# Shaping a minibinder for an acyl-CoA thioesterase

The target is an acyl-CoA thioesterase, or possibly one domain of it.

Target sequence: MNLWFRMIRVIIRALLGRKLDPLGLSVVHFRVWPHDLDVNMHMNNGRYLTLMDLGRLDLMIRTGMGRLLLRERWMPIAASAMIRFRKPLLPFQRFRLETRVLCWDEKWFFLEQKLVQGDRTVSVALLKGCMRVSGGHVPPSDIFEKVTGRAHPAPEMPETVQRWVEAEDAVKEQV

The starting design is a helical minibinder of 63 residues.

Starting sequence: PSEYEVFRDKLKRLFEEVKDQGNTDDIVDAIFDFLADAADYLSDDEFASLVFEVIERVAELRN

Predicted starting complex, target first:
């Protein structure tokens, strides 16, 4: 099954699925297929990023943020990601992809994405993204207010995210 | 009728059949089977058009 059909299936399932709270947990189930594998017979590292895109798509559709983005013509931008690989995924193994918003500031959303088998986390990612419009960005607080109908204070930023932001800022200065 | 028109007619009948279906997994499987079949016969542009129509109709089922 190629990635194009995998994306279509995620979209259709998300549209038919239960709505999700904006700070809720998106869960999408996958299986490792032969075309996902690298020469070592493990899931290709680049494939993790592709599947993680689908997790964020499910989250956006089921929270109602996707409809809002289309209506307002906001462009979601992924600016940076960090991935830690802990265990390889083997042929035909089932796993789930968990996606959630951790926190935000005046411009950026910070998300956590995990690949999980049973009780075992096999990969963890942090992602930094924003919503762009012509001439700027849309503050995450405004987006949450439009989706929920009320003001929503940002969750406290975890120390791991704070340290990642510091490291990312150091890299940005080198360009 | 063109193959595209044949598949559009099949699409209409599919959604008439699934609108009363309560099982989401069965609906997803039926739609996916339909799209997989259509992909063998349609050009890329025709298939893309069909996929967009499927998405619109799926969104309408939830309303």
């Amino acid at each position: 099954m190629n990635l194009w059909f995998r994306m279509i299936r995620v979209i259709i399932r998300a549209l038919l699925g239960r709505k999700l709270d904006p700070l809720g947990l998106s869960v999408v189930h996958f299986r490792v297929w032969p075309h996902d594998l690298d020469v070592n017979m493990h899931m290709n590292n680049g494939r993790y990023l592709t599947l993680m895109d689908l997790g964020r798509l499910d989250l956006m559709i089921r929270t109602g943020m996707g409809r809002l983005l289309l209506r307002e013509r906001w462009m979601p931008i992924a600016a940076s990601a960090m991935i830690r690989f802990r265990k390889p995924l083997l042929p035909f193994q089932r796993f789930r992809l968990e996606t959630r918003v951790l926190c935000w500031d005046e411009k950026w959303f910070f998300l956590e994405q995990k690949l999980v088998q049973g009780d075992r986390t096999v990969s963890v990612a942090l992602l930094k993204g924003c919503m762009r419009v012509s001439g700027g960005h849309v503050p995450p607080s405004d987006i949450f207010e439009k989706v929920t109908g009320r003001a929503h204070p940002a969750p406290e930023m975890p120390e791991t995210v704070q340290r990642w932001v510091e490291a990312e800022d150091a890299v940005k200065e080198q360009v | 009728p063109s193959e595209y028109e044949v598949f559009r007619d099949k699409l209409k009948r599919l959604f008439e059949e699934v609108k009363d279906q309560g099982n989401t997994d069965d609906i997803v499987d039926a739609i996916f089977d339909f799209l997989a079949d259509a992909a063998d016969y349609l050009s890329d542009d025709e298939f893309a058009s069909l996929v967009f129509e499927v998405i619109e109709r799926v969104a309408e089922l939830r309303n």

The site lies near the target's N-terminus: helical residues F5, I8, R9, I11, I12, R13, L15 and L16, and loop residue G17. All structures and effects on binding here come from computation, not experiment.

Substitutions are always in the binder. Each variant is compared with the template, the best design so far, and replaces it only where stated.

## Variant 1

Problem: Is I55->F likely to strengthen binding?

Solution: Yes, likely. The starting design has no reliable docked position, whereas F55, on helix 3, lies against target I8, I11 and I12. The larger ring plausibly anchors the binder on this hydrophobic patch. This becomes the template.

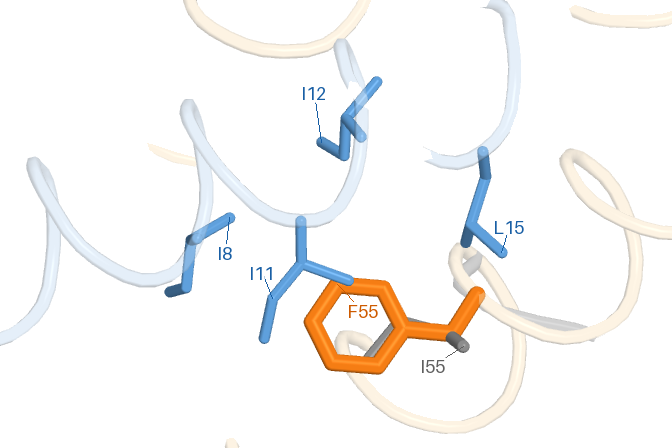
I55->F near target I8, I11, I12 and L15, with the old side chain gray, the new one orange and target residues blue. The close-ups each come from a single predicted structure, whose polar contacts are dashed; a bond that most other predictions lack is treated as absent in the text.

## Variant 2

Problem: Does V28->K + A39->I show enhanced predicted affinity?

Solution: No, greatly diminished. On helix 2, V28 rests against target R9 and R13, and A39 grazes F5. The variant cannot be placed reliably. Lysine may be repelled by the arginines, though isoleucine could also contribute.

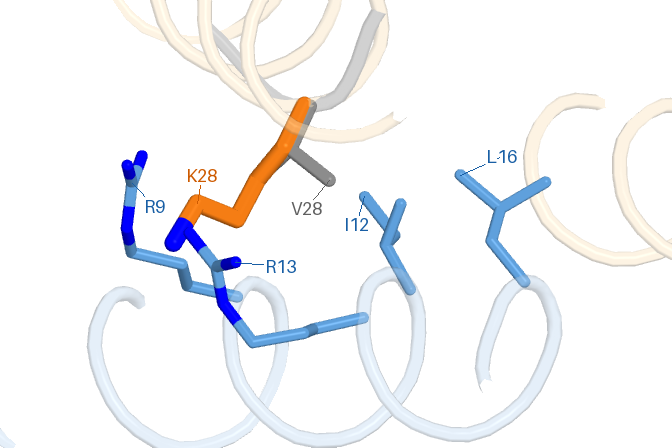
V28->K, overlaid on the earlier pose, near target R9, I12, R13 and L16.

## Variant 3

Problem: Is R62->E predicted to gain or lose affinity?

Solution: It loses affinity. R62, on helix 3, leans on target L16; with glutamate, the docking becomes uncertain. The shorter, acidic side chain probably covers that leucine less well.

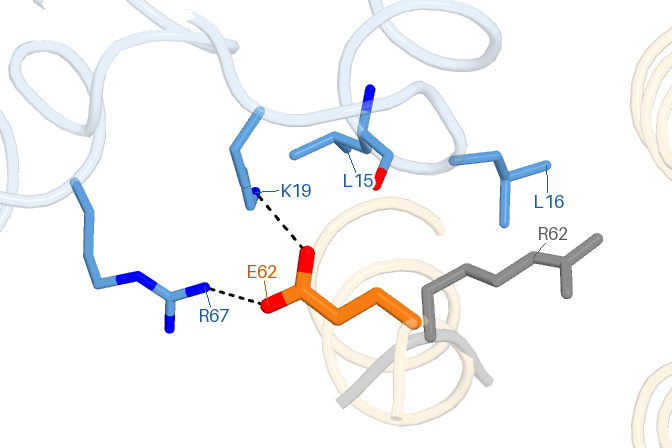
R62->E near target L15, L16, K19 and R67.

## Variant 4

Problem: T24->L + F47->W would impair recognition of the target. True?

Solution: True, in the prediction. T24 on helix 2 contacts target L16, and F47 on helix 3 contacts F5. With both enlarged, no dependable pose emerges. Either might crowd its end of the interface.

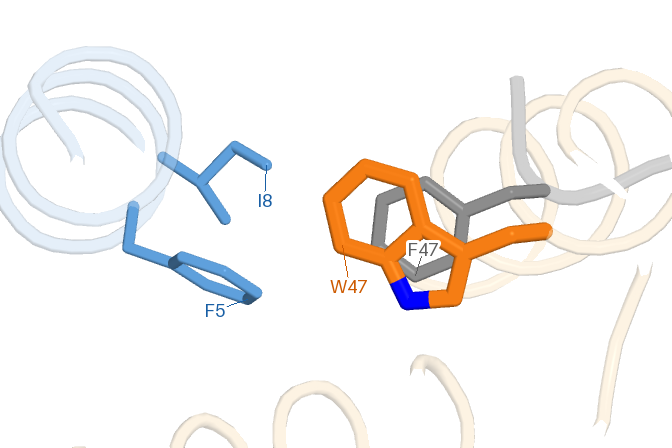
F47->W near target F5 and I8.

## Variant 5

Problem: Is L35->K likely to strengthen binding?

Solution: No, it probably weakens it severely. L35, on helix 2, only brushes target F5, I8 and I12, yet lysine leaves the pose unresolved. Burying a charge among these nonpolar groups is the likely cost.

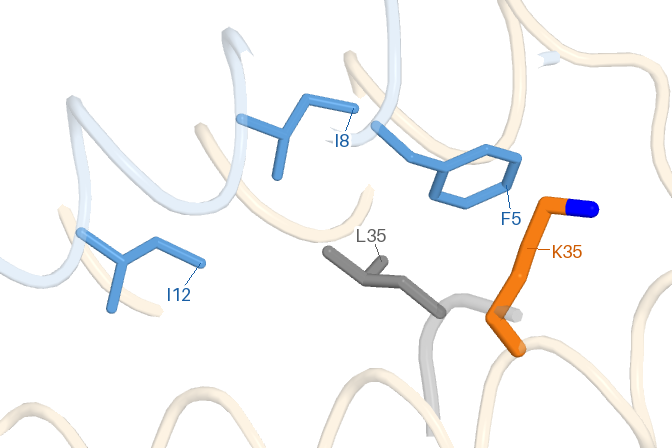
L35->K, overlaid on the earlier pose, near target F5, I8 and I12.

## Variant 6

Problem: Does T24->N show enhanced predicted affinity?

Solution: Yes, enhanced. Where threonine rests against target L16, asparagine hydrogen-bonds to that residue's backbone. Its amide seems suited to the end of the target helix, where backbone groups often lack partners. The template now includes N24.

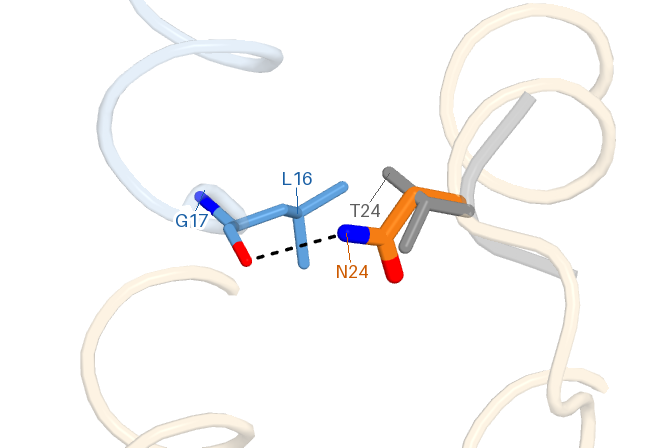
T24->N near target L16 and G17.

## Variant 7

Problem: Is D25->S + D44->P predicted to gain or lose affinity?

Solution: It loses affinity. D25, on helix 2, forms a salt bridge with target R13 that serine cannot keep. Position 44 makes no lasting target contact either way, but proline could disturb helix 3, so the cause remains ambiguous.

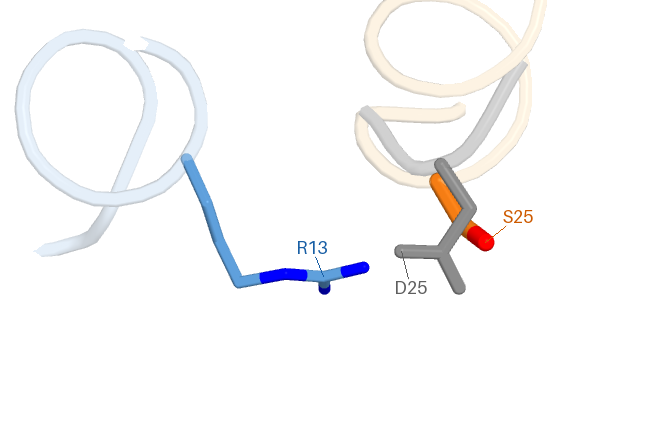
D25->S near target R13.

## Variant 8

Problem: F32->M + A36->R would impair recognition of the target. True?

Solution: Not true; predicted recognition improves greatly. On helix 2, F32 contacts target F5 and R9, while flexible M32 also reaches I8. A36 merely grazes F5, whereas R36 lies against it, despite approaching the like-charged R9. Fuller nonpolar contact may explain the gain, but neither substitution can be credited alone. Both enter the template.

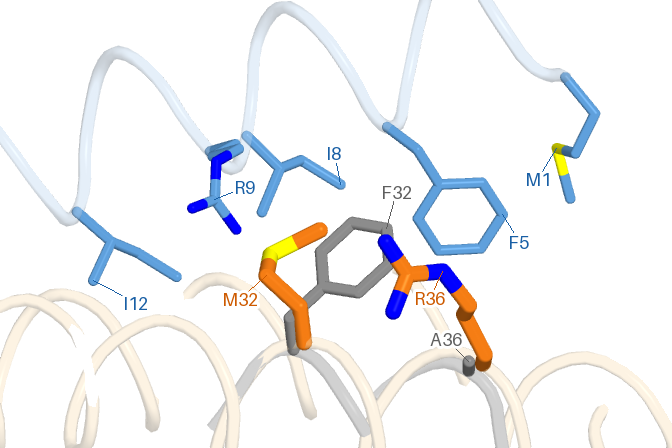
F32->M + A36->R near target M1, F5, I8, R9 and I12.

## Variant 9

Problem: Is V28->T likely to strengthen binding?

Solution: No, probably neutral. Threonine keeps valine's contacts with target R9 and R13 and adds I12, while binder L61 loses L16. Similar shape and no charge may explain the tolerance.

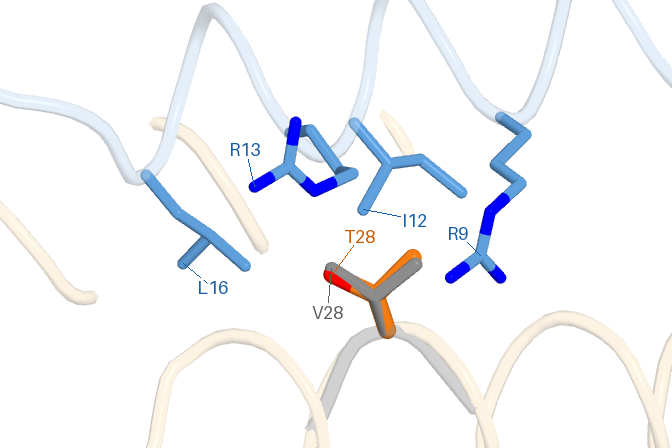
V28->T near target R9, I12, R13 and L16.

## Variant 10

Problem: Does D25->Y show enhanced predicted affinity?

Solution: No, diminished. In this template D25 has no persistent target contact, and tyrosine gains none. The effect appears indirect: binder N24, I27 and L61 lose their interactions with target L16, while binder R62 picks up L15 and the G17 backbone.

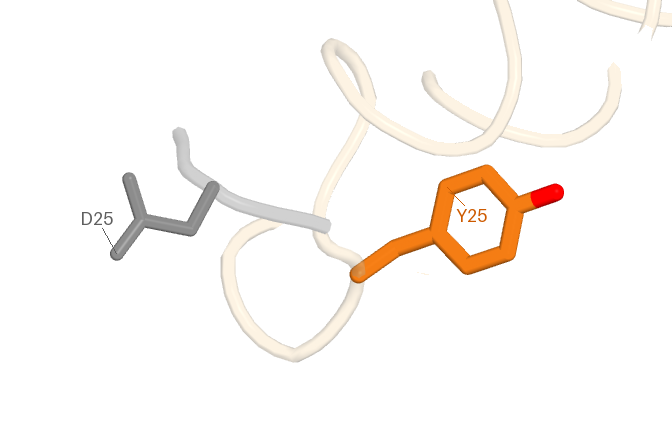
D25->Y, with the old binder overlaid on the new pose and no target residue close enough to draw.

## Variant 11

Problem: Is D29->V + M32->K predicted to gain or lose affinity?

Solution: It loses a great deal. On helix 2, valine removes D29's salt bridge to target R9. Lysine gives up M32's contacts with I8 and R9 and only skims F5. Exchanging a nearby negative charge for a positive one probably suits R9 poorly, though the two effects are not separated.

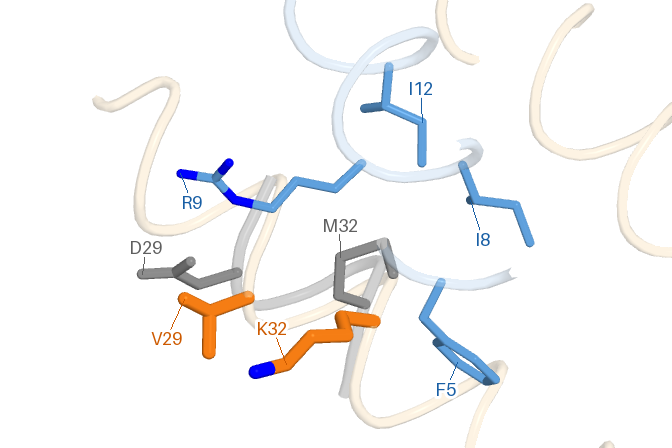
D29->V + M32->K near target F5, I8, R9 and I12.

## Variant 12

Problem: D40->H + V54->A would impair recognition of the target. True?

Solution: Not true; predicted recognition stays steady. Position 40, on helix 2, engages the target in neither form. On helix 3, alanine loses V54's contact with target I12, perhaps affordable because other binder residues also cover it.

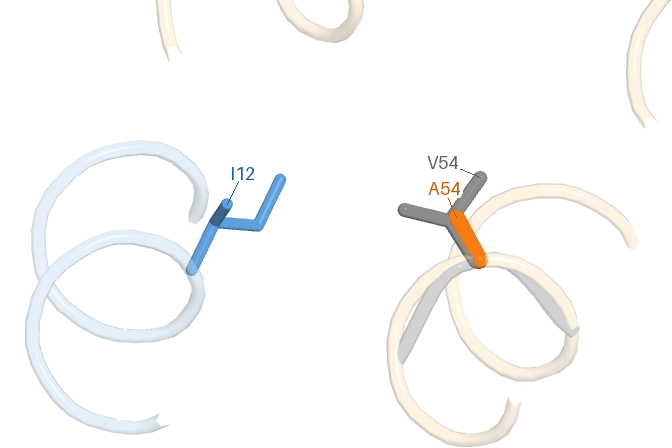
V54->A near target I12.

## Variant 13

Problem: Is A39->P + F47->S likely to strengthen binding?

Solution: No, it probably weakens it. Both A39's light touch and F47's firmer contact with target F5 disappear. Serine removes an aromatic partner and proline may distort helix 2; either could be responsible.

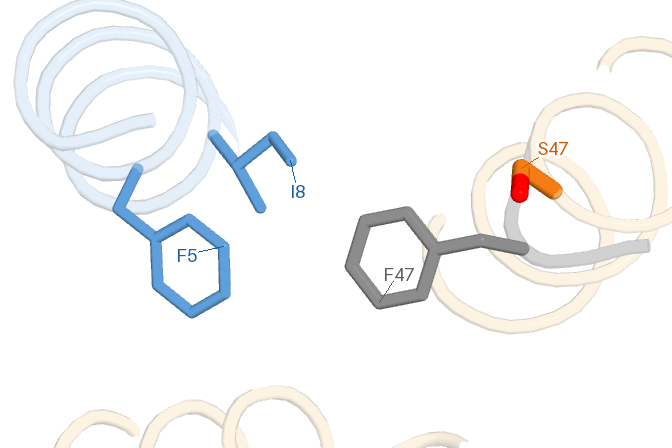
F47->S near target F5 and I8.

## Variant 14

Problem: Does L35->I show enhanced predicted affinity?

Solution: No, comparable. Isoleucine sits more firmly against target F5 and I8 but no longer brushes I12, and F5 trades binder F47 for A39. Set beside L35->K, this suggests that nonpolar character matters more here than exact shape.

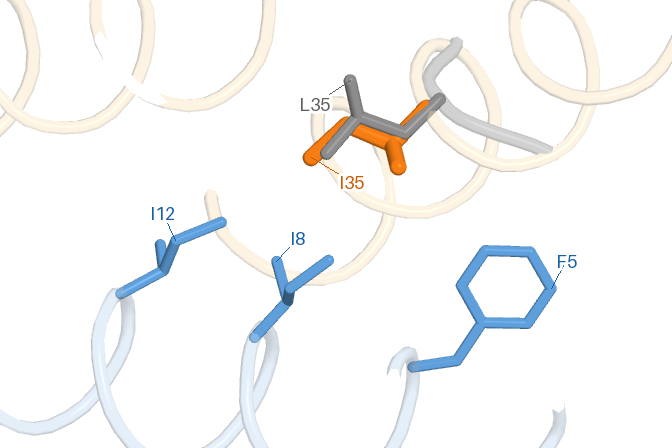
L35->I near target F5, I8 and I12.

## Variant 15

Problem: Is G22->E + D25->S predicted to gain or lose affinity?

Solution: Neither. Loop position 22 and helical position 25 lack lasting target contacts before and after. Unlike in variant 7, serine has no salt bridge to break and no accompanying proline, which may explain the difference.

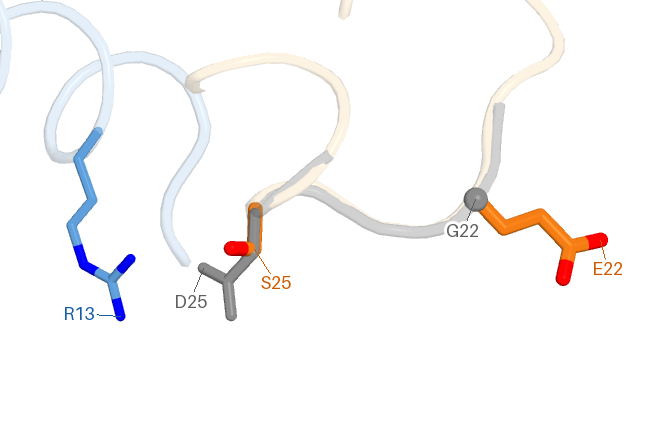
G22->E + D25->S near target R13.

## Variant 16

Problem: F15->A + A48->V would impair recognition of the target. True?

Solution: Not true; predicted recognition holds level. Neither binder position 15, on helix 1, nor 48, on helix 3, consistently touches the target in either form, which fits the unchanged result.

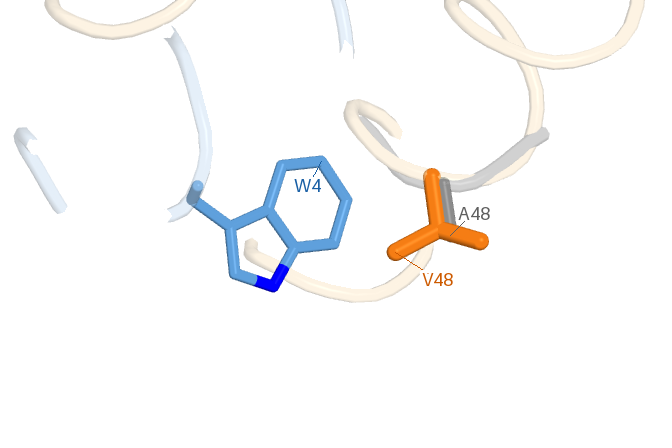
A48->V near target W4.

## The resulting design

The best design is variant 8, carrying T24->N + F32->M + A36->R + I55->F. It is predicted to bind far better than the start, with a confidently modelled interface.

Final sequence: PSEYEVFRDKLKRLFEEVKDQGNNDDIVDAIMDFLRDAADYLSDDEFASLVFEVFERVAELRN

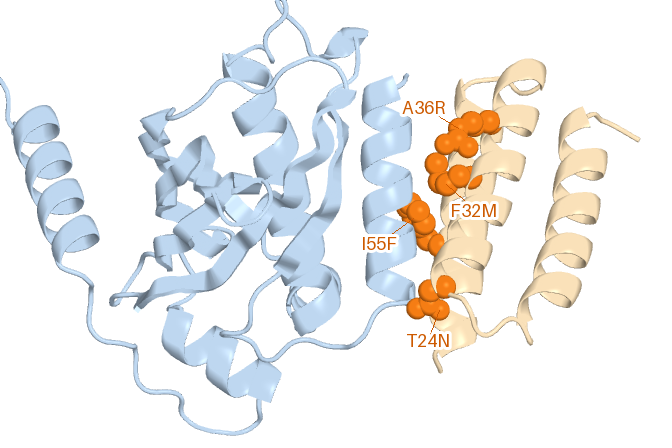
The final complex, with the target pale blue, the binder pale orange and side chains that differ from the start as orange spheres.

## What this target wants

The predictions favor a nonpolar face on binder helices 2 and 3. An aromatic F55 spans target I8, I11, I12 and L15, supported by aliphatic I31, V51, V54 and V58, of which V54 appears dispensable. Binder M32, R36 and F47 surround target F5, with leucine or isoleucine acceptable at nearby position 35.

Around target L16, the models favor hydrophobic I27 and L61, with N24 and R62 hydrogen-bonding to its backbone. Facing the target's arginines, they favor a small, uncharged residue at 28 and an acidic D29 paired with R9.

They disfavor lysine at 35, glutamate at 62 and tyrosine at 25. Lysine at 28 or 32, valine at 29, leucine at 24, isoleucine at 39, tryptophan or serine at 47, and proline at 39 or 44 also warrant caution, although each is tested only alongside another substitution.